# Reshaping a nanobody against an OmpH family protein

The surface this nanobody covers is helical, with aromatic and aliphatic side chains set among many glutamines. It belongs to an OmpH family outer membrane protein from Sphingobacteriales bacterium UPWRP_1.

Target sequence: MKTYLKLFVLSFCFMAFTTAFAQPKIGHLNSVDLLNSLNEWKTAQVELETFANKIQEQLKAKQKTVVDEYNVFVQKVQNGELTPKQQDEQQQYFQRKQSELDQDQTKAQQDLMKREDELTTPIRDKVMNAIKAVAQEKGYNYIIDTSVGATLFAAPDDDVTAFVKAKLQ

Starting nanobody (VHH): QVKLQESGGGLVQPGGSLRLSCASSVPVSSIFIMGWYRQAPGKQRELVAGISRWGLTFYADSVKGRFTISRDDAKNTVFLQMNSLTTEDTAVYYCNAADLRSPPPANYWGQGTQVTVSS

Folding the sequences together gives this model.
Amino acid sequence: MKTYLKLFVLSFCFMAFTTAFAQPKIGHLNSVDLLNSLNEWKTAQVELETFANKIQEQLKAKQKTVVDEYNVFVQKVQNGELTPKQQDEQQQYFQRKQSELDQDQTKAQQDLMKREDELTTPIRDKVMNAIKAVAQEKGYNYIIDTSVGATLFAAPDDDVTAFVKAKLQ
Amino acid sequence: QVKLQESGGGLVQPGGSLRLSCASSVPVSSIFIMGWYRQAPGKQRELVAGISRWGLTFYADSVKGRFTISRDDAKNTVFLQMNSLTTEDTAVYYCNAADLRSPPPANYWGQGTQVTVSS
Repeated sequence: MKTYLKLFVLSFCFMAFTTAFAQPKIGHLNSVDLLNSLNEWKTAQVELETFANKIQEQLKAKQKTVVDEYNVFVQKVQNGELTPKQQDEQQQYFQRKQSELDQDQTKAQQDLMKREDELTTPIRDKVMNAIKAVAQEKGYNYIIDTSVGATLFAAPDDDVTAFVKAKLQ
Repeated sequence: QVKLQESGGGLVQPGGSLRLSCASSVPVSSIFIMGWYRQAPGKQRELVAGISRWGLTFYADSVKGRFTISRDDAKNTVFLQMNSLTTEDTAVYYCNAADLRSPPPANYWGQGTQVTVSS
């Protein structure tokens, strides 16, 4: 009787300690709002805008030159100043110029995308590393980005933005 | 072959406004220059406004500040907004397409639309 009672009590205590429910700790932040609050991010956006404006002005200047040349060509044709062979040569010239400008526009779009990646990737990496550090230090299992529209509710006490900003100092 | 159809002409009083449209049978973004010319009775046809495939616009001096050319690529249409019209703007207005991509290279013209500015 006493031996079975001690074994039963010990077994019961083991069963009582076999389940510790750990609730996952879930934080959230808005990554767009966080990035827009960073001076480094604001500087990157200004640099990108300056680069885009420079490219656009260069393209406009080249396009204007070709359009002005074409309008002169049209006047020469109307005035009877060009032979049929000269007209054909000018038409081929403008076909080449059109193709060159189309290629320049494609390259400008590619250069803009490349510049954006160069300016923003280091900042996004710093933010991701700060988020991971907060998760480790504060014991978050998940940190959800509320900027993507999939989160219908997030409790304010679970907002980790201030912790992440502190890491970015 | 590029087919052009103008619309929006008519009778208007001095100081009034009209908007001309030119529908193209091909993408307007593929045409080197789309433009508007006009011809008054007894005068030579003259350039009014043009727009390049890259969106660069240009105007005759006589219409600068009053006329605006624009393009809607989704509708394959070029527009000419004409404001502050005077009797000197009375003419047949022609849409033009300078197409360098079709052999042989060609200029295409619409049938014209009459604009009459009179009291």

Numbering runs sequentially along each chain rather than following an antibody scheme. Every structure and outcome here is a computed prediction, not a laboratory measurement.

Each round makes one replacement in the nanobody and compares it with the incumbent, the best design so far. The starting design is the first incumbent.

## Round 1: F58M

Is F58M a good idea or a bad one for binding? Neither, really: predicted binding holds steady.

In CDR2, F58 rests against the target's V67, and methionine keeps that contact. A flexible, nonpolar chain seems to cover this valine as well as a ring does. The incumbent stays.

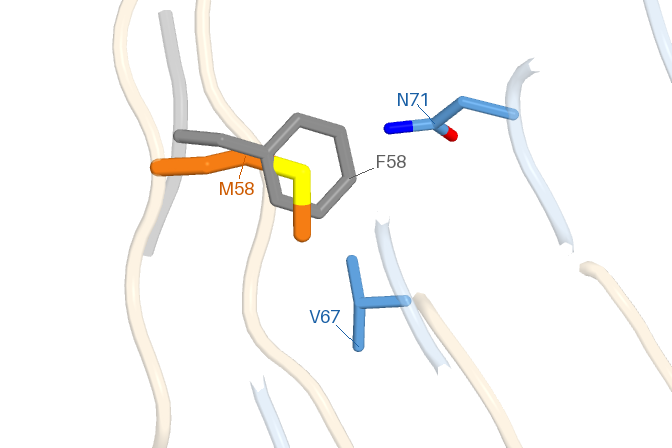
F58M beside the target's V67 and N71, with the old side chain gray, the new one orange and target residues blue. Dashes in these pictures mark polar contacts in a single prediction; the discussion ignores those that don't recur across predictions.

## Round 2: I33M

Is the I33M variant worse at binding than the incumbent? No, it is predicted to be equivalent.

I33, in CDR1, touches the target's V67 and Y70, while methionine keeps only Y70. The binder's W54 picks up V67 but loses its hydrogen bond to the target's D102, and both it and neighboring R53 stop packing against the target's Q98. The reshuffle brings no net benefit, so I33 remains.

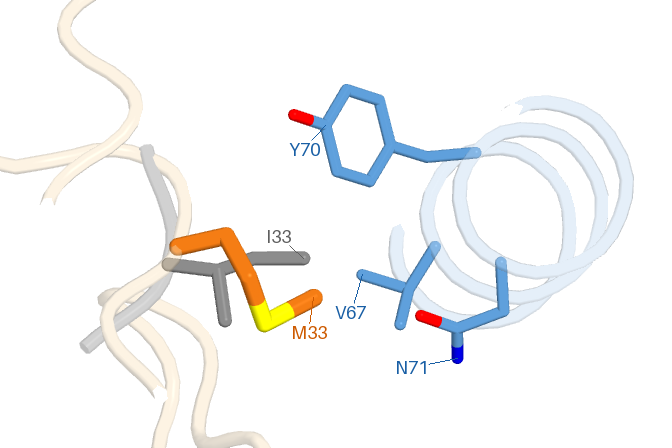
I33M with the target's V67, Y70 and N71.

## Round 3: F32L

Does F32L weaken or strengthen binding? It weakens it, according to the prediction.

The ring of F32, in CDR1, lies against the target's V66, Y70 and Q98. With leucine, the nanobody has no reliably modelled position on the target. Leucine is hydrophobic too, but probably lacks the broad, flat face needed to span these residues. F32 is kept.

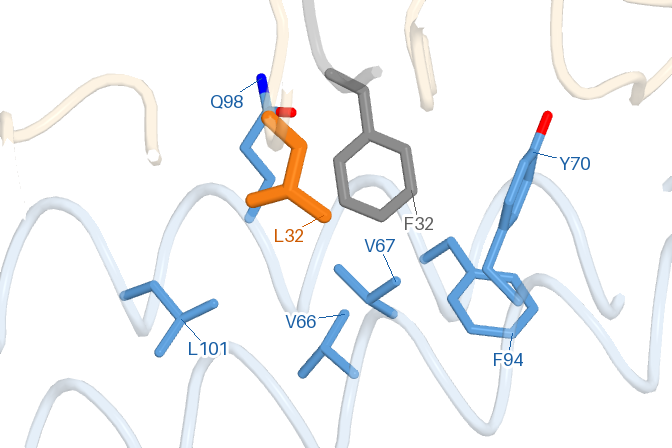
F32L among the target's V66, V67, Y70, F94, Q98 and L101.

## Round 4: A98W

Does A98W hurt binding? No, computed binding is essentially unchanged.

In CDR3, A98 touches only the target's Y70, whereas tryptophan also reaches F73, Q91 and F94. The binder's F32, W54 and F58 gain contacts with the target's F94, V67 and Y70, respectively, but W54 loses the target's Q98 and its hydrogen bond to D102. Gains and losses may cancel, and the incumbent stands.

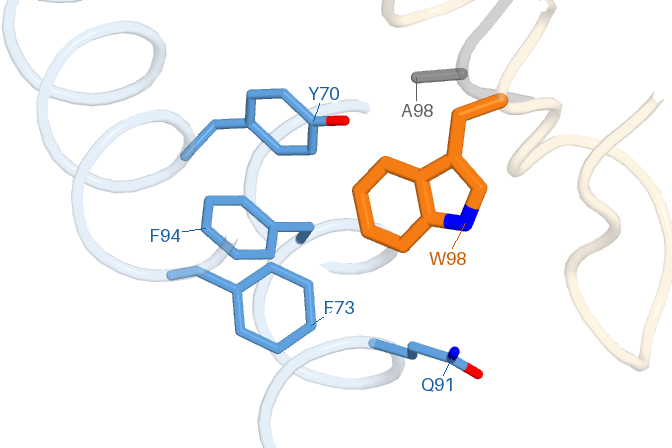
A98W with the target's Y70, F73, Q91 and F94.

## Round 5: F32T

What about F32T: good idea or bad? Bad, as predicted binding drops sharply.

Threonine leaves the placement of the nanobody uncertain. Short and partly polar, it is unlikely to replace the ring's cover of the target's V66, Y70 and Q98. The replacement is dropped.

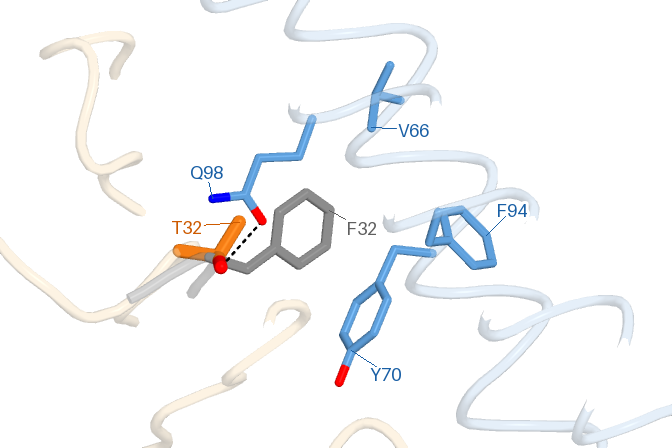
F32T near the target's V66, Y70, F94 and Q98.

## Round 6: F32V

Does the F32V variant bind less well than the incumbent? Yes, it is expected to be worse.

Valine resembles threonine in shape but has no hydroxyl. The predicted loss is smaller, yet no dependable complex emerges. Nonpolar character alone seems insufficient against the target's V66, Y70 and Q98, so phenylalanine stays.

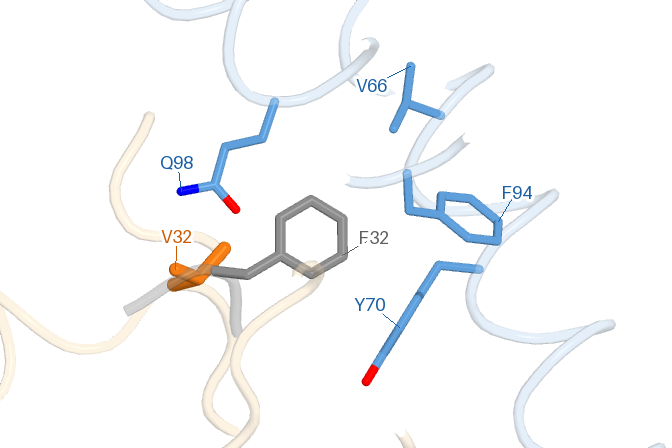
F32V and the target's V66, Y70, F94 and Q98.

## Round 7: W54V

Is binding weaker or stronger with W54V? Much weaker, in the prediction.

W54, in CDR2, packs against the target's Q63, Q98 and L101 and hydrogen-bonds to D102. Valine has neither that reach nor a side-chain donor, and the variant finds no convincing fit. Lost bulk is the likelier cause, since rounds 2 and 4 give up the hydrogen bond without a predicted penalty. W54 is retained.

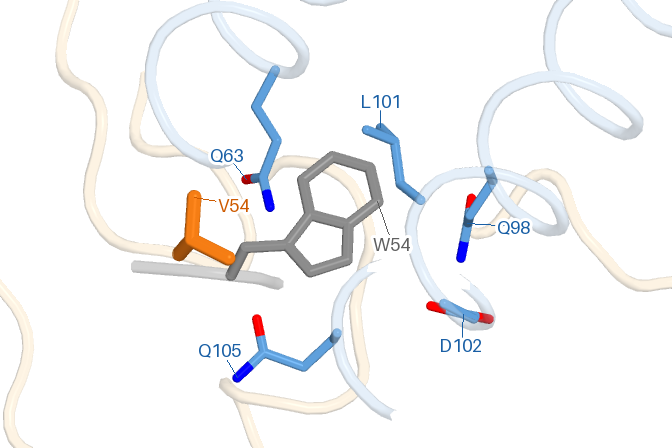
W54V with the target's Q63, Q98, L101, D102 and Q105.

## Round 8: F32I

Does F32I harm binding? Yes, it is predicted to do so badly.

The ring's contacts with the target's V66, Y70 and Q98 again give way to an uncertain complex. Isoleucine is larger than valine yet fares worse, so size alone cannot order these variants. What they share is the missing aromatic ring. The incumbent holds.

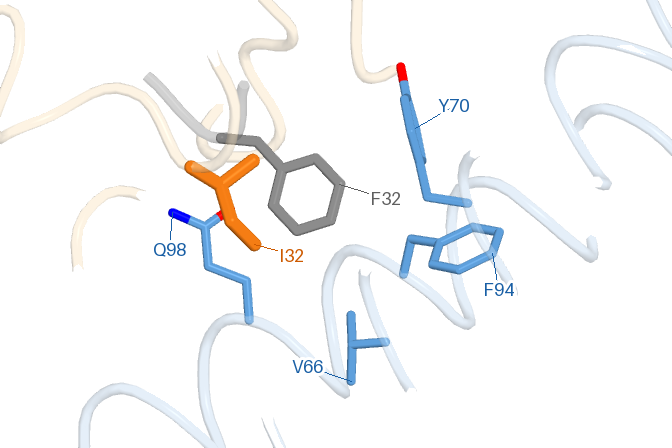
F32I alongside the target's V66, Y70, F94 and Q98.

## Round 9: L100F

Is L100F a good move or a bad one? Neither, as modelled binding stays level.

L100, in CDR3, packs against the target's F94 and makes a backbone hydrogen bond to Q95. Phenylalanine keeps both and adds packing with Y70 and Q95, while the binder's N107 gains a hydrogen bond to the target's Y70. There is room for a ring, but these extra contacts do not earn it a place in the incumbent.

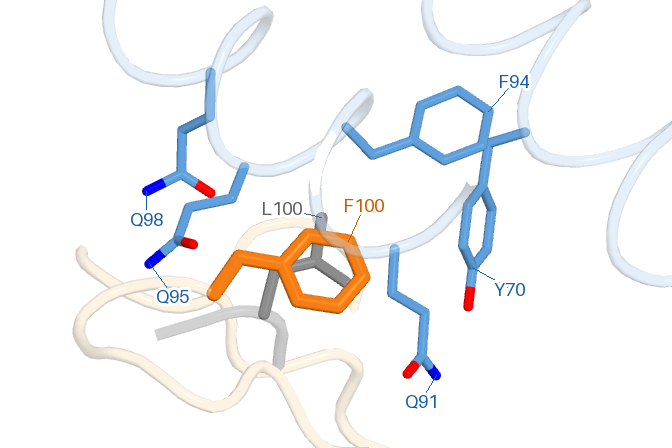
L100F with the target's Y70, Q91, F94, Q95 and Q98.

## Round 10: F32A

Is the F32A variant a poorer binder than the incumbent? Yes, it is computed to be far poorer.

Alanine leaves only a methyl group where the ring meets the target's V66, Y70 and Q98, and no trustworthy arrangement results. This fits the inference that the ring anchors the interface. F32 remains.

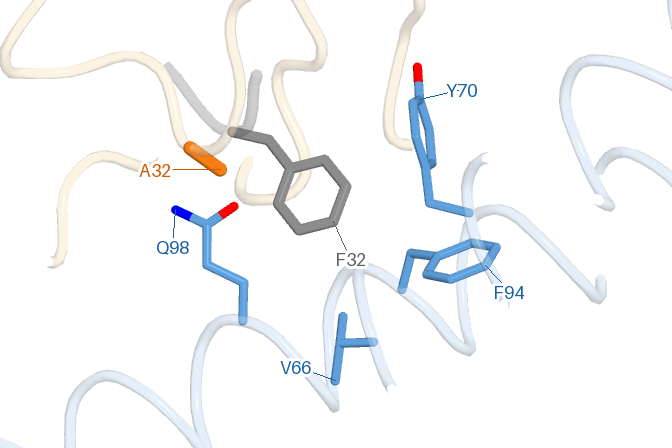
F32A facing the target's V66, Y70, F94 and Q98.

## Round 11: A98L

Does A98L loosen or tighten binding? It is predicted to loosen it greatly.

Alanine sits against the target's Y70, but with leucine the complex cannot be placed with confidence. Bulk alone is no explanation, because the larger tryptophan is tolerated. Perhaps a flat ring slips between the target's aromatics where a branched chain cannot. Alanine stays.

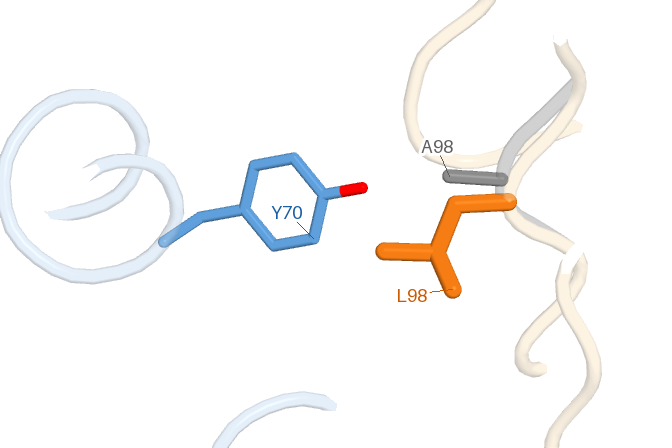
A98L next to the target's Y70.

## Round 12: R101S

Does R101S hurt binding? No, it helps, according to the prediction.

In CDR3, arginine and serine alike only graze the target's Q98, so the contacts do not explain the gain. Removing a long, charged side chain might let the loop settle more easily, but that is conjecture. The R101S variant becomes the incumbent.

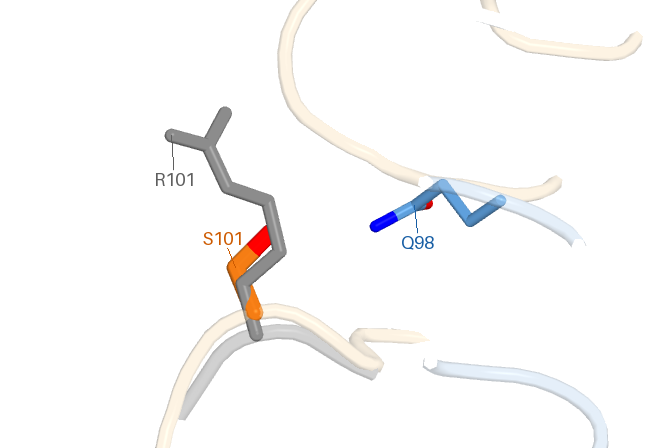
R101S near the target's Q98.

## Round 13: P105R

Good idea or bad, P105R? Bad, with a steep fall in predicted binding.

P105, in CDR3, lies against the target's Q91. With arginine, no reliable binding geometry is found. Proline's compact ring restricts the backbone, so a long, charged substitute may both unsettle the loop and crowd the helix. The incumbent keeps P105.

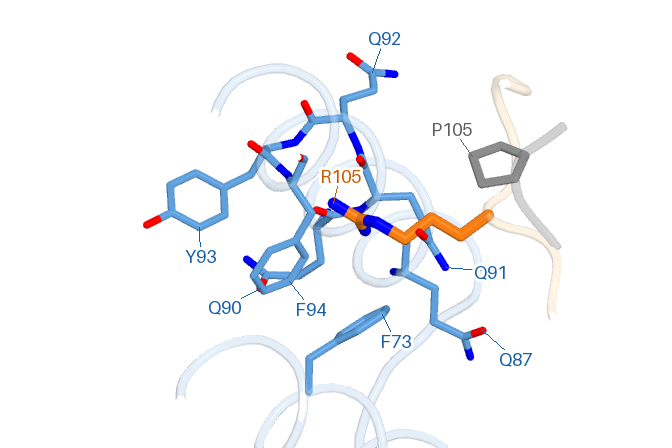
P105R, laid onto the earlier design's pose, with the target's F73, Q87, Q90, Q91, Q92, Y93 and F94.

## Round 14: N107S

Is the N107S variant worse at binding than the incumbent? No, the two are predicted to be comparable.

N107, in CDR3, just brushes the target's Y70, and the shorter serine makes no consistent contact. So marginal a contact seems to cost little when lost. Asparagine is kept.

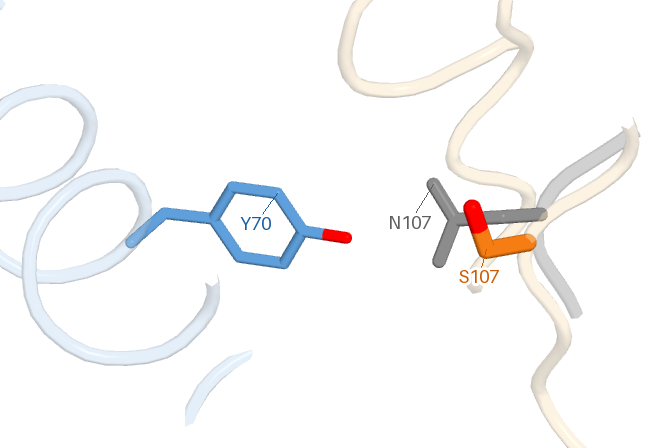
N107S beside the target's Y70.

## Round 15: L100Y

Does L100Y weaken or strengthen binding? It strengthens it, in the prediction.

Tyrosine keeps leucine's packing against the target's F94 and its backbone hydrogen bond to Q95. It adds packing with Y70, Q91 and Q95 and a backbone hydrogen bond to Q98. Elsewhere, the binder's F32 reaches the target's F94, and framework residues Y37 and L47 meet the target's V74. The binder's I33 loses the target's V67, while W54 loses the target's Q98 and its bond to D102.

A ring with a polar tip plausibly suits this mix of aromatics and glutamines. Still, the hydroxyl cannot take clear credit over phenylalanine: the hydrogen bonds here are backbone ones, and L100F was tried without R101S. L100Y joins R101S in the new incumbent.

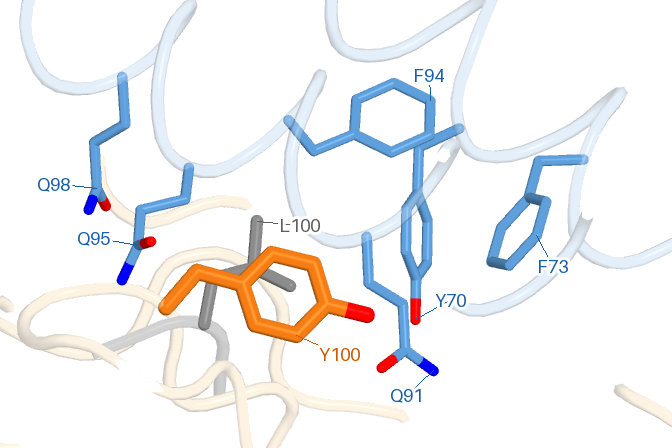
L100Y among the target's Y70, F73, Q91, F94, Q95 and Q98.

## Round 16: F58L

Does F58L damage binding? No, expected binding hardly moves.

In the incumbent, F58 touches the target's V67, Y70 and N71, and leucine keeps all but Y70. The binder's W54 gains the target's V66, and its N107 forms a hydrogen bond to the target's Q91. As with methionine, a nonaromatic hydrophobe seems sufficient. The incumbent stays.

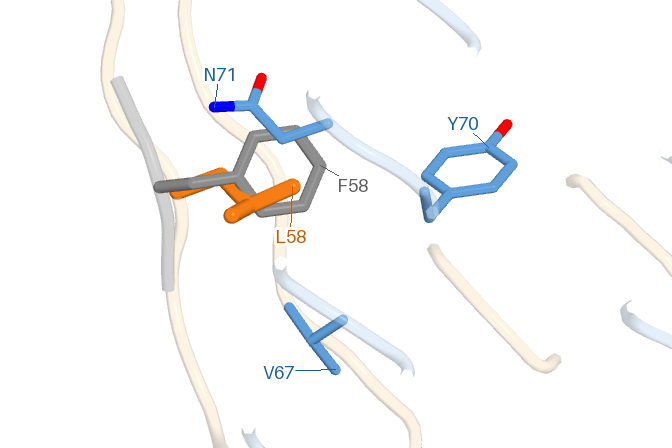
F58L with the target's V67, Y70 and N71.

## The resulting design

The best design overall carries R101S and L100Y. It is predicted to bind far better than the start, with moderate confidence in its modelled interface.

Final sequence: QVKLQESGGGLVQPGGSLRLSCASSVPVSSIFIMGWYRQAPGKQRELVAGISRWGLTFYADSVKGRFTISRDDAKNTVFLQMNSLTTEDTAVYYCNAADYSSPPPANYWGQGTQVTVSS

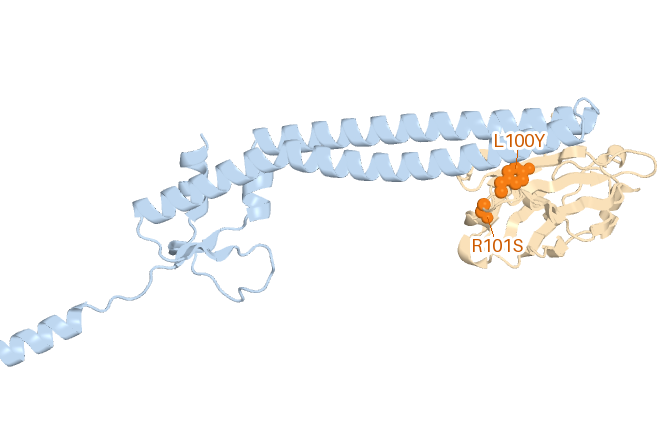
The whole final complex, with the target pale blue, the binder pale orange and side chains that differ from the start as orange spheres.

## What this target wants from a binder

The predictions favor aromatic cover of the patch around the target's Y70 and F94. The binder's F32 spans both, along with V66 and Q98, and every smaller, nonaromatic substitute tried does worse. Tyrosine is the preferred residue at binder position 100, sharing that patch while its backbone bonds to the target's Q95 and Q98.

In CDR2, they favor a large ring at position 54, against the target's Q63, V67 and L101. The binder's R53 forms a salt bridge with the target's D102 and its L56 adds nonpolar packing, though neither is varied here. Position 58 accepts phenylalanine, methionine or leucine, and position 33 isoleucine or methionine.

In CDR3, they favor serine over arginine at 101 and proline at 105, against the target's Q91, Q92 and Q95. Position 98 tolerates alanine or tryptophan, and 107 asparagine or serine.

The changes to avoid are losing the ring at 32 or 54, leucine at 98 and arginine at 105. Extra contacts alone do not ensure better predicted binding.